Side-chain preferences of an antibody Fv against NapD

An aspartate projects from a loop between a helix and a strand of NapD, a chaperone from Alphaproteobacteria. It marks an acidic site with interspersed nonpolar residues, against which variants of an antibody Fv are compared. All structures and binding outcomes here come from a structure prediction model, and none is measured experimentally.

Target sequence: MNVCGCLVHAAPDRVDGCAEDMLAMDGVEIHGRSDEGRFVVVVEDTPSLRASETIMALHQIPGVLSVTLTYHHFEDLTDTPAQAPLSSPTQSGAQTHDHL

Starting design: VH: EVQLLESGGGLVQPGGSLRLSCAASGFTFSDYDMSWVRQAPGKGLEWVSSIRAGTGFAYYADSVKGRFTISRDNSKNTLYLQMNSLRAEDTAVYYCARFSSSPGSPDKYMDVWGQGTTVTVSS VL: QAVLTQPASLSASPGASASLTCTLRSGLNVDNKRIYWYQQKPGSPPQYLLRYYSDSSKQQGSGVPSRFSGSKDASANAGILLISGLQSEDEADYYCMIRRFGKYVFGGGTKLTVL

The two are predicted to dock like this:
Amino acid sequence: MNVCGCLVHAAPDRVDGCAEDMLAMDGVEIHGRSDEGRFVVVVEDTPSLRASETIMALHQIPGVLSVTLTYHHFEDLTDTPAQAPLSSPTQSGAQTHDHL
Amino acid sequence: EVQLLESGGGLVQPGGSLRLSCAASGFTFSDYDMSWVRQAPGKGLEWVSSIRAGTGFAYYADSVKGRFTISRDNSKNTLYLQMNSLRAEDTAVYYCARFSSSPGSPDKYMDVWGQGTTVTVSS
Amino acid sequence: QAVLTQPASLSASPGASASLTCTLRSGLNVDNKRIYWYQQKPGSPPQYLLRYYSDSSKQQGSGVPSRFSGSKDASANAGILLISGLQSEDEADYYCMIRRFGKYVFGGGTKLTVL
């Protein structure tokens, strides 16, 4: 499961509109906002979209001026019984595959 | 008159299985995201699972992930919940609920609820 | 730590107002959440009341009286359901709900008694 932190900057007249559009997106959570229209956003994988696809969609929101990736964390939730390294790369165990 | 009618509840032993059904009528079932919400006796509401219209992608509460499977059959206007490896804490009334669908609105709230079906998991 | 905390019970007189709180866990910020409210009467399924994000972004459920309204108390990190002009039929359980990462979380509910 991918977890990404993003800084999203919205045009002044679109701050509330961008917030509402982001809140409608699966896998998006707003953790903070400034008076200047900057949002601290966390993006996770969903059953339907990888976090990278959702981050691309953030750029398409009307009034979003920039999206900056601030961190990326991968967590392998389909891990074997033995403890795996926390930095294990891209193991495809997306929750949608486990729940169909 | 939009209606949801749950069935398939009953008494089952721990480790057992049940399949719940929710018959939908009065609306175009295939256009709506659907959900199961449960309520243990004397307790509050707990969201269990939801399934999207179109793609059929499913979401699960952590408490049921890996044990429960939500599905839909649009040709029968029916929502299902397959419940495996049942535990005493799964004892509840299970409600079928429809999410609102408004073009251009991102709101997702449960606007129509069924009467519920009771699941009792007991030795 | 529960994600949403509601007081277990609240009493108020007919004609008065009741203010039902829904407090978000530390690490969440009510300013960035749509707060949804549901009513459940004994022996019945829940019914949607309203949701509140801001005064410019709120929605009343169909047929829900205007004496029900939503707000937020940012200093308490809480959503608020205000019921004014309380009537005996307002006696019910009230649940708040939020959406997190495409999943839904309900509060524990508040039993409102009208005496």

Numbering is sequential along each chain. Binder residues are labelled VH or VL, and the others, including this aspartate, Asp26, belong to NapD. Each candidate is made from and compared with the baseline, the best design so far.

The first candidate has leucine in place of VH Tyr59 and aspartate in place of VL Ser56. Predicted binding is reduced. The tyrosine hydrogen-bonds to Asp26 and rests on Pro47, while the serine grazes Asp16. No reliable pose emerges, but losing the hydrogen bond or bringing like charges together could each be costly.

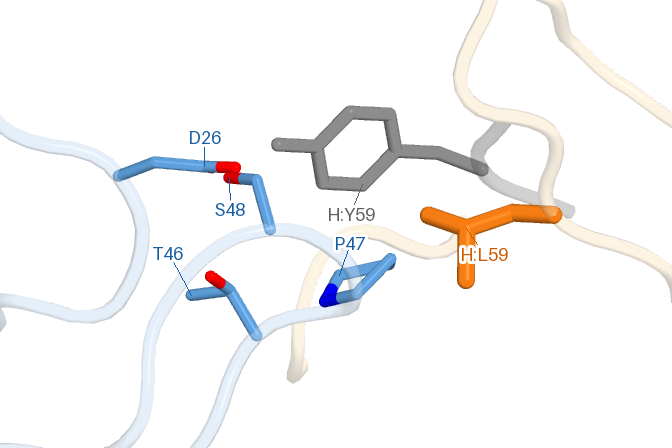
Leucine in place of VH Tyr59 near Asp26 and Pro47, with the old side chain gray, the new one orange and target residues blue. Here and below, any dashes link polar atoms that lie close in one sampled model; the text goes by what most predictions agree on, which may be fewer bonds.

With histidine in place of VL Arg100, the Fv is predicted to bind more weakly. The arginine forms a salt bridge with Glu29, which a shorter, mostly neutral histidine probably cannot sustain, although its own position is uncertain.

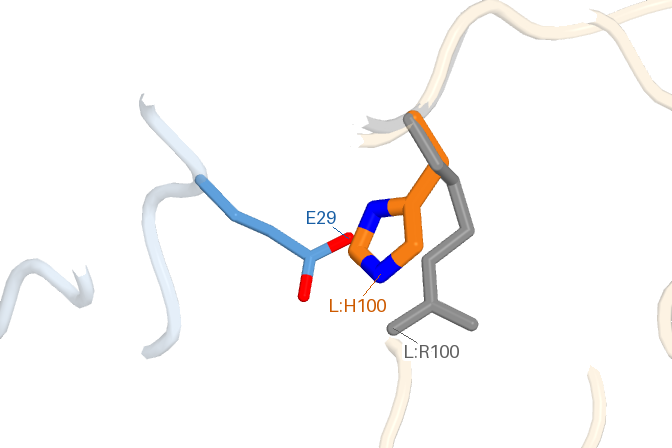
Histidine in place of VL Arg100, overlaid on the baseline pose beside Glu29.

A candidate combining valine in place of VL Tyr53 with histidine in place of VL Arg99 underperforms in silico. The tyrosine covers Ala19, Glu20 and Leu23 on the helix. The arginine pairs with Asp26 and hydrogen-bonds to the backbone of Leu23 and Ala24. The candidate cannot be placed confidently, and either shorter side chain may fail to reach these partners.

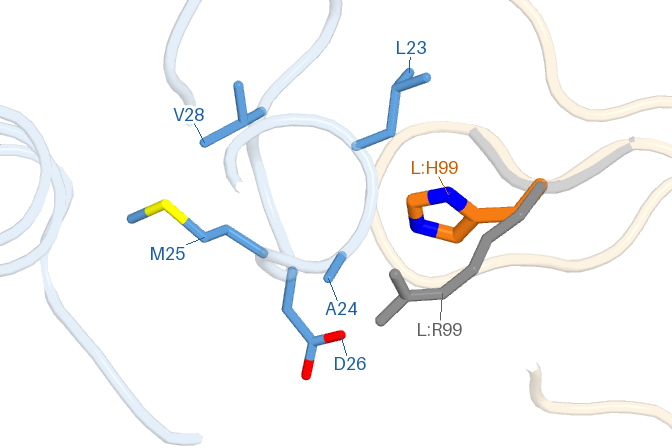
Histidine in place of VL Arg99, overlaid on the baseline pose near Leu23, Ala24 and Asp26.

Serine in place of VH Tyr59, together with lysine in place of VL Ser57, is predicted to be harmful. The original residues hydrogen-bond to Asp26 and Glu20, respectively. Both bonds are at risk, but without a dependable pose the cause remains open.

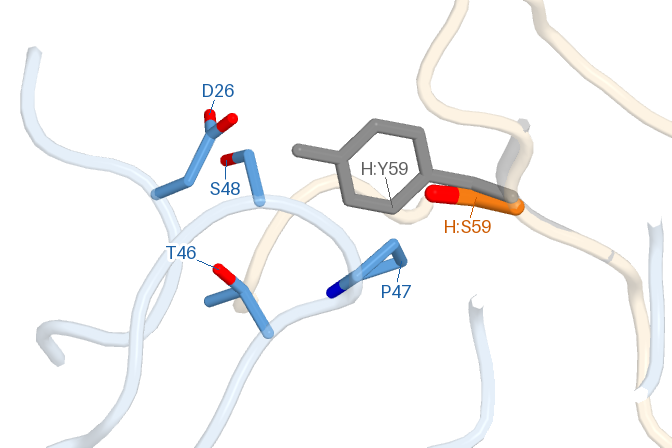
Serine in place of VH Tyr59, overlaid on the baseline pose near Asp26 and Pro47.

Next come lysine in place of VH Arg52 and alanine in place of VH Phe57. Predicted binding is much stronger, and both mutations enter the baseline. Lysine retains the salt bridge to Asp26, alanine still touches Pro47 and Ser48, and VL Arg100 adds packing against Glu29. Smaller side chains may let the Fv settle more comfortably, though such similar contacts hardly explain so large a gain.

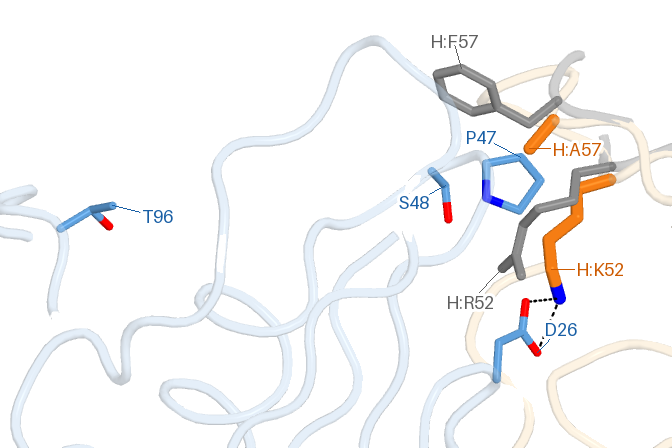
Lysine in place of VH Arg52 and alanine in place of VH Phe57, near Asp26, Pro47 and Ser48.

With histidine in place of VL Phe101 and threonine in place of VL Gly102, predicted binding is greatly reduced. The phenylalanine lies across Gly27, Val28, Glu29, Val42 and Glu44, and the glycine shares a backbone hydrogen bond with Asp26. No convincing pose remains. A more polar ring may suit that patch poorly, or threonine may crowd the backbone pairing.

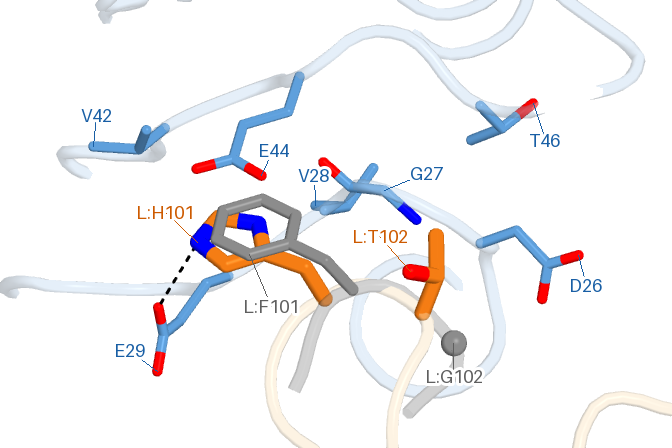
Histidine in place of VL Phe101 and threonine in place of VL Gly102, near Asp26, Val28 and Val42.

Arginine in place of VH Tyr59 and glutamate in place of VH Pro106 give a candidate predicted to bind far more weakly. The tyrosine bonds to Asp26 and lies against Thr46 and Pro47, whereas the proline only brushes Ala24. The new contacts are uncertain, but lost ring packing or a less rigid binder loop could contribute.

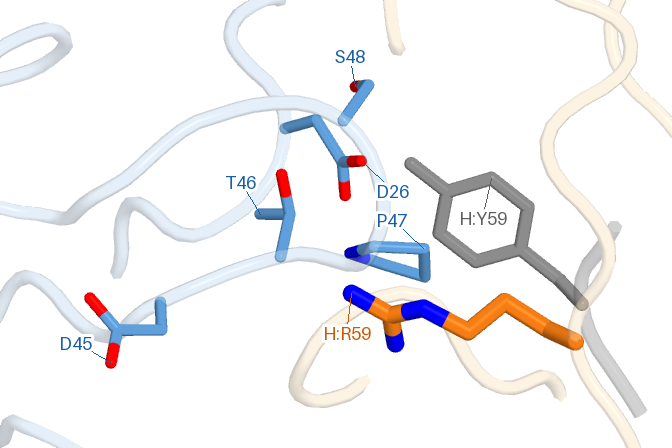
Arginine in place of VH Tyr59, near Asp26, Thr46 and Pro47.

Glutamate in place of VL Tyr53 is predicted to be very harmful. The ring covers Ala19 and Leu23 in the baseline. Although the candidate has no trustworthy pose, a carboxylate would plausibly fit badly on these nonpolar residues and repel nearby Glu20.

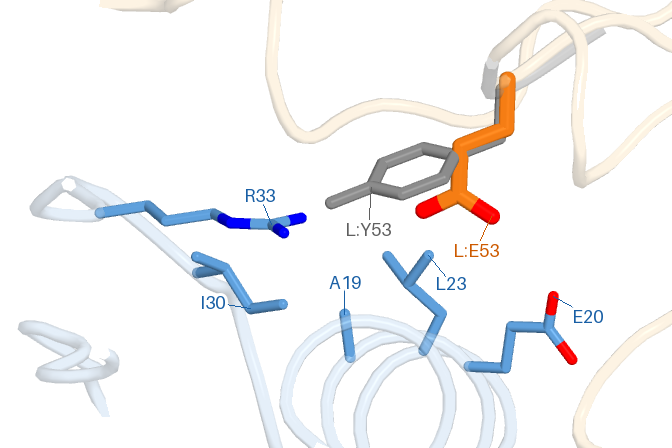
Glutamate in place of VL Tyr53, overlaid on the baseline pose near Ala19, Glu20 and Leu23.

When aspartate in place of VH Pro106 accompanies phenylalanine in place of VL Tyr53, predicted binding is weaker. The aspartate rests on Ala24, and the ring keeps Leu23 while trading Ala19 for Glu20. Elsewhere, VL Asn32 loses its hydrogen bond to the His31 backbone, and packing lapses between VL Arg34 and Leu23 and between VL Ser57 and Glu20. These losses may explain the result, but neither mutation can be singled out.

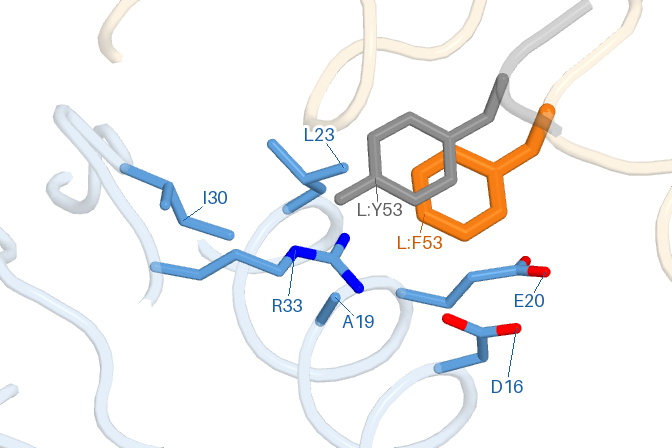
Phenylalanine in place of VL Tyr53, near Ala19, Glu20 and Leu23.

Isoleucine in place of VL Arg34 leaves predicted binding essentially unchanged, and the baseline stands. Either side chain touches Leu23, suggesting that a nonpolar surface suffices here. Glu20 gains a salt bridge with VL Arg51 but also comes near the like-charged VH Asp107, effects that may cancel.

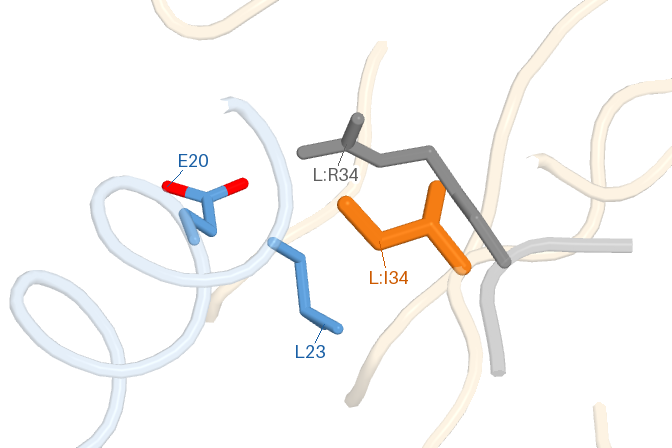
Isoleucine in place of VL Arg34, beside Glu20 and Leu23.

With lysine in place of VL Arg99, predicted binding is improved, and the mutation is kept. Lysine preserves the packing and salt bridge with Asp26 and the hydrogen bond to the Ala24 backbone, giving up the one to Leu23. The contacts offer no clear reason for the gain, though a compact charged tip may fit better.

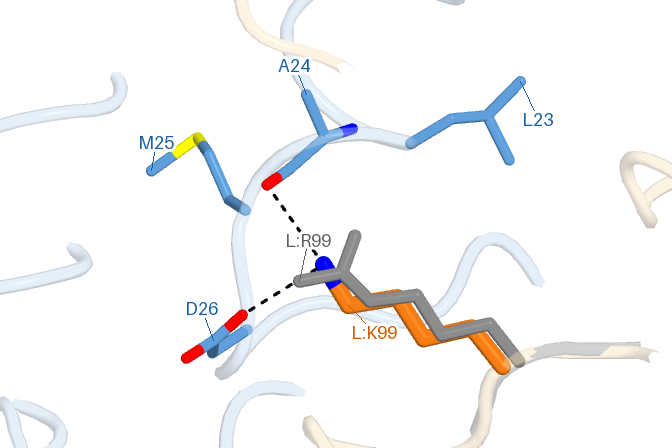
Lysine in place of VL Arg99, near Leu23, Ala24 and Asp26.

The candidate with valine in place of VH Asp107 underperforms in silico. Aspartate skims Leu23 and Ala24, whereas valine finds no consistent partner. VL gains contacts with Asp16 and Glu20, but VH Ala57 leaves Pro47 and Ser48, and VH Tyr59 leaves Thr46, an exchange that seems unfavorable in this setting.

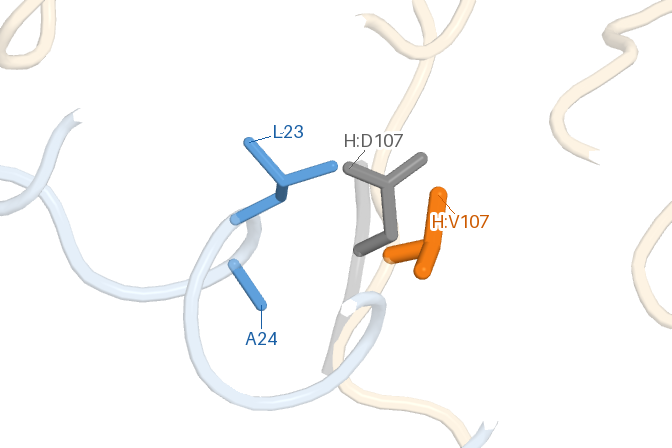
Valine in place of VH Asp107, near Leu23 and Ala24.

Given isoleucine in place of VL Arg34 and valine in place of VL Ser57, the Fv is predicted to bind more tightly and becomes the baseline. Isoleucine stays on Leu23, while valine exchanges the serine's hydrogen bond to Glu20 for packing across Asp16 and Glu20. The pose shifts, bringing VL Tyr53 and VL Ser54 onto Asp16 as VH Ala57 releases Pro47 and Ser48 and VH Tyr59 releases Thr46. Since isoleucine alone is predicted to be harmless on an earlier baseline, the gain probably involves the valine.

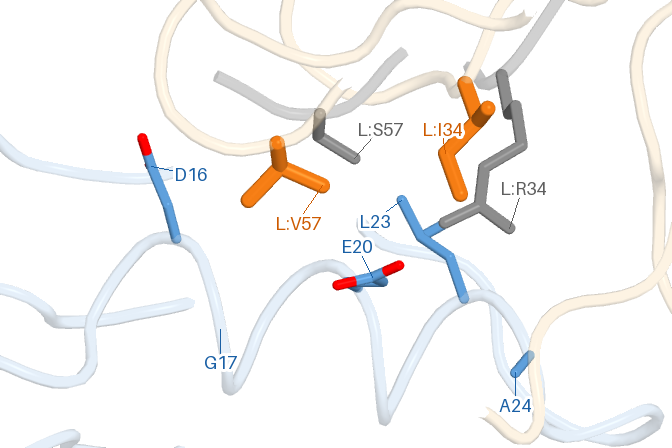
Isoleucine in place of VL Arg34 and valine in place of VL Ser57, near Asp16, Glu20 and Leu23.

With tyrosine in place of VL Ser54 and leucine in place of VL Gly102, predicted binding is far weaker. The tyrosine lacks the serine's hydrogen bond to Asp16, instead lying against it and bonding to Arg33. Leucine touches Asp26 and Thr46 but loses the glycine's backbone bond. In the shifted pose, VH Tyr59 and VL Lys99 no longer pack against Asp26, suggesting that added bulk disturbs the fit around it.

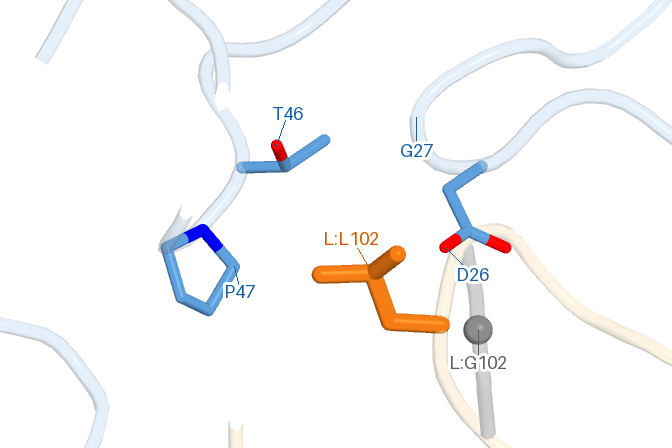
Leucine in place of VL Gly102 near Asp26 and Thr46, with the baseline binder overlaid on the new pose.

A candidate pairing valine in place of VH Asp107 with asparagine in place of VL Lys33 outperforms the baseline in silico, and both mutations are retained. Valine now packs against Glu20 and Ala24, which the aspartate only grazes. Asparagine gives up the lysine's salt bridge to Glu29 without finding a steady partner, while VL Asn32 gains packing on His31. The altered pose may explain why valine fares differently here, but its effect cannot be separated from the asparagine's.

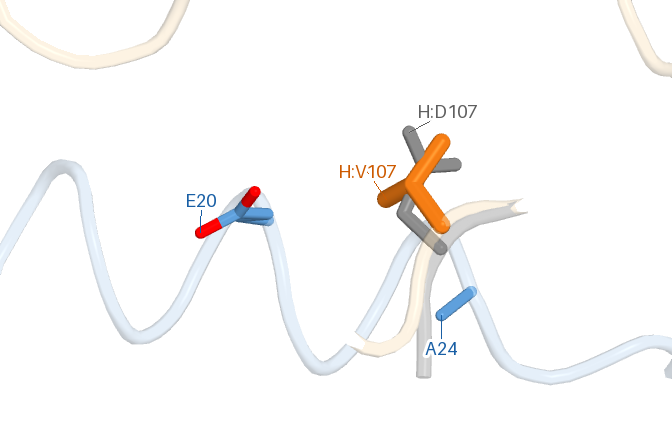
Valine in place of VH Asp107, beside Glu20 and Ala24.

This candidate is the best overall, with a confidently modelled interface and much stronger predicted binding than the start. It carries Lys52, Ala57 and Val107 in VH, and Asn33, Ile34, Val57 and Lys99 in VL.

Final design: VH: EVQLLESGGGLVQPGGSLRLSCAASGFTFSDYDMSWVRQAPGKGLEWVSSIKAGTGAAYYADSVKGRFTISRDNSKNTLYLQMNSLRAEDTAVYYCARFSSSPGSPVKYMDVWGQGTTVTVSS VL: QAVLTQPASLSASPGASASLTCTLRSGLNVDNNIIYWYQQKPGSPPQYLLRYYSDSVKQQGSGVPSRFSGSKDASANAGILLISGLQSEDEADYYCMIKRFGKYVFGGGTKLTVL

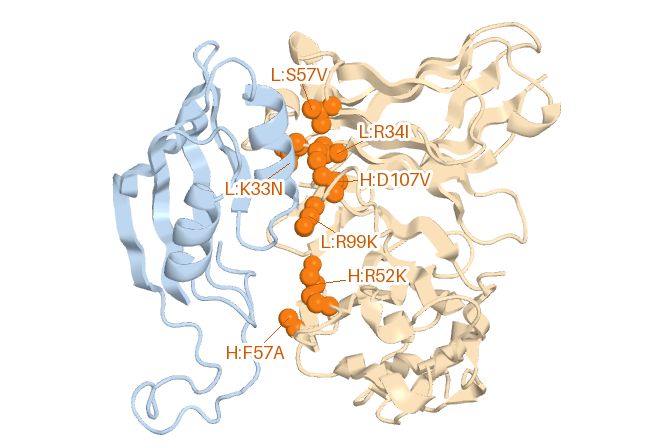
The final complex, with NapD pale blue, the Fv pale orange and side chains that differ from the start as orange spheres.

The predictions favor a binder that surrounds Asp26 with lysines at VH 52 and VL 99, tyrosine at VH 59 and glycine at VL 102, with a small residue nearby at VH 57. Along the adjoining strand, they favor arginine at VL 100 for Glu29 and phenylalanine at VL 101. The helix, despite its acidic residues, suits tyrosine at VL 53 and aliphatic side chains at VL 34, VL 57 and, depending on context, VH 107, with serine at VL 54 bonding to Asp16. Several of these preferences rest on paired mutations. The clearest things to avoid are glutamate at VL 53 and histidine at VL 100, followed more tentatively by bulk at VL 102 and replacement of the rings at VH 59 and VL 101.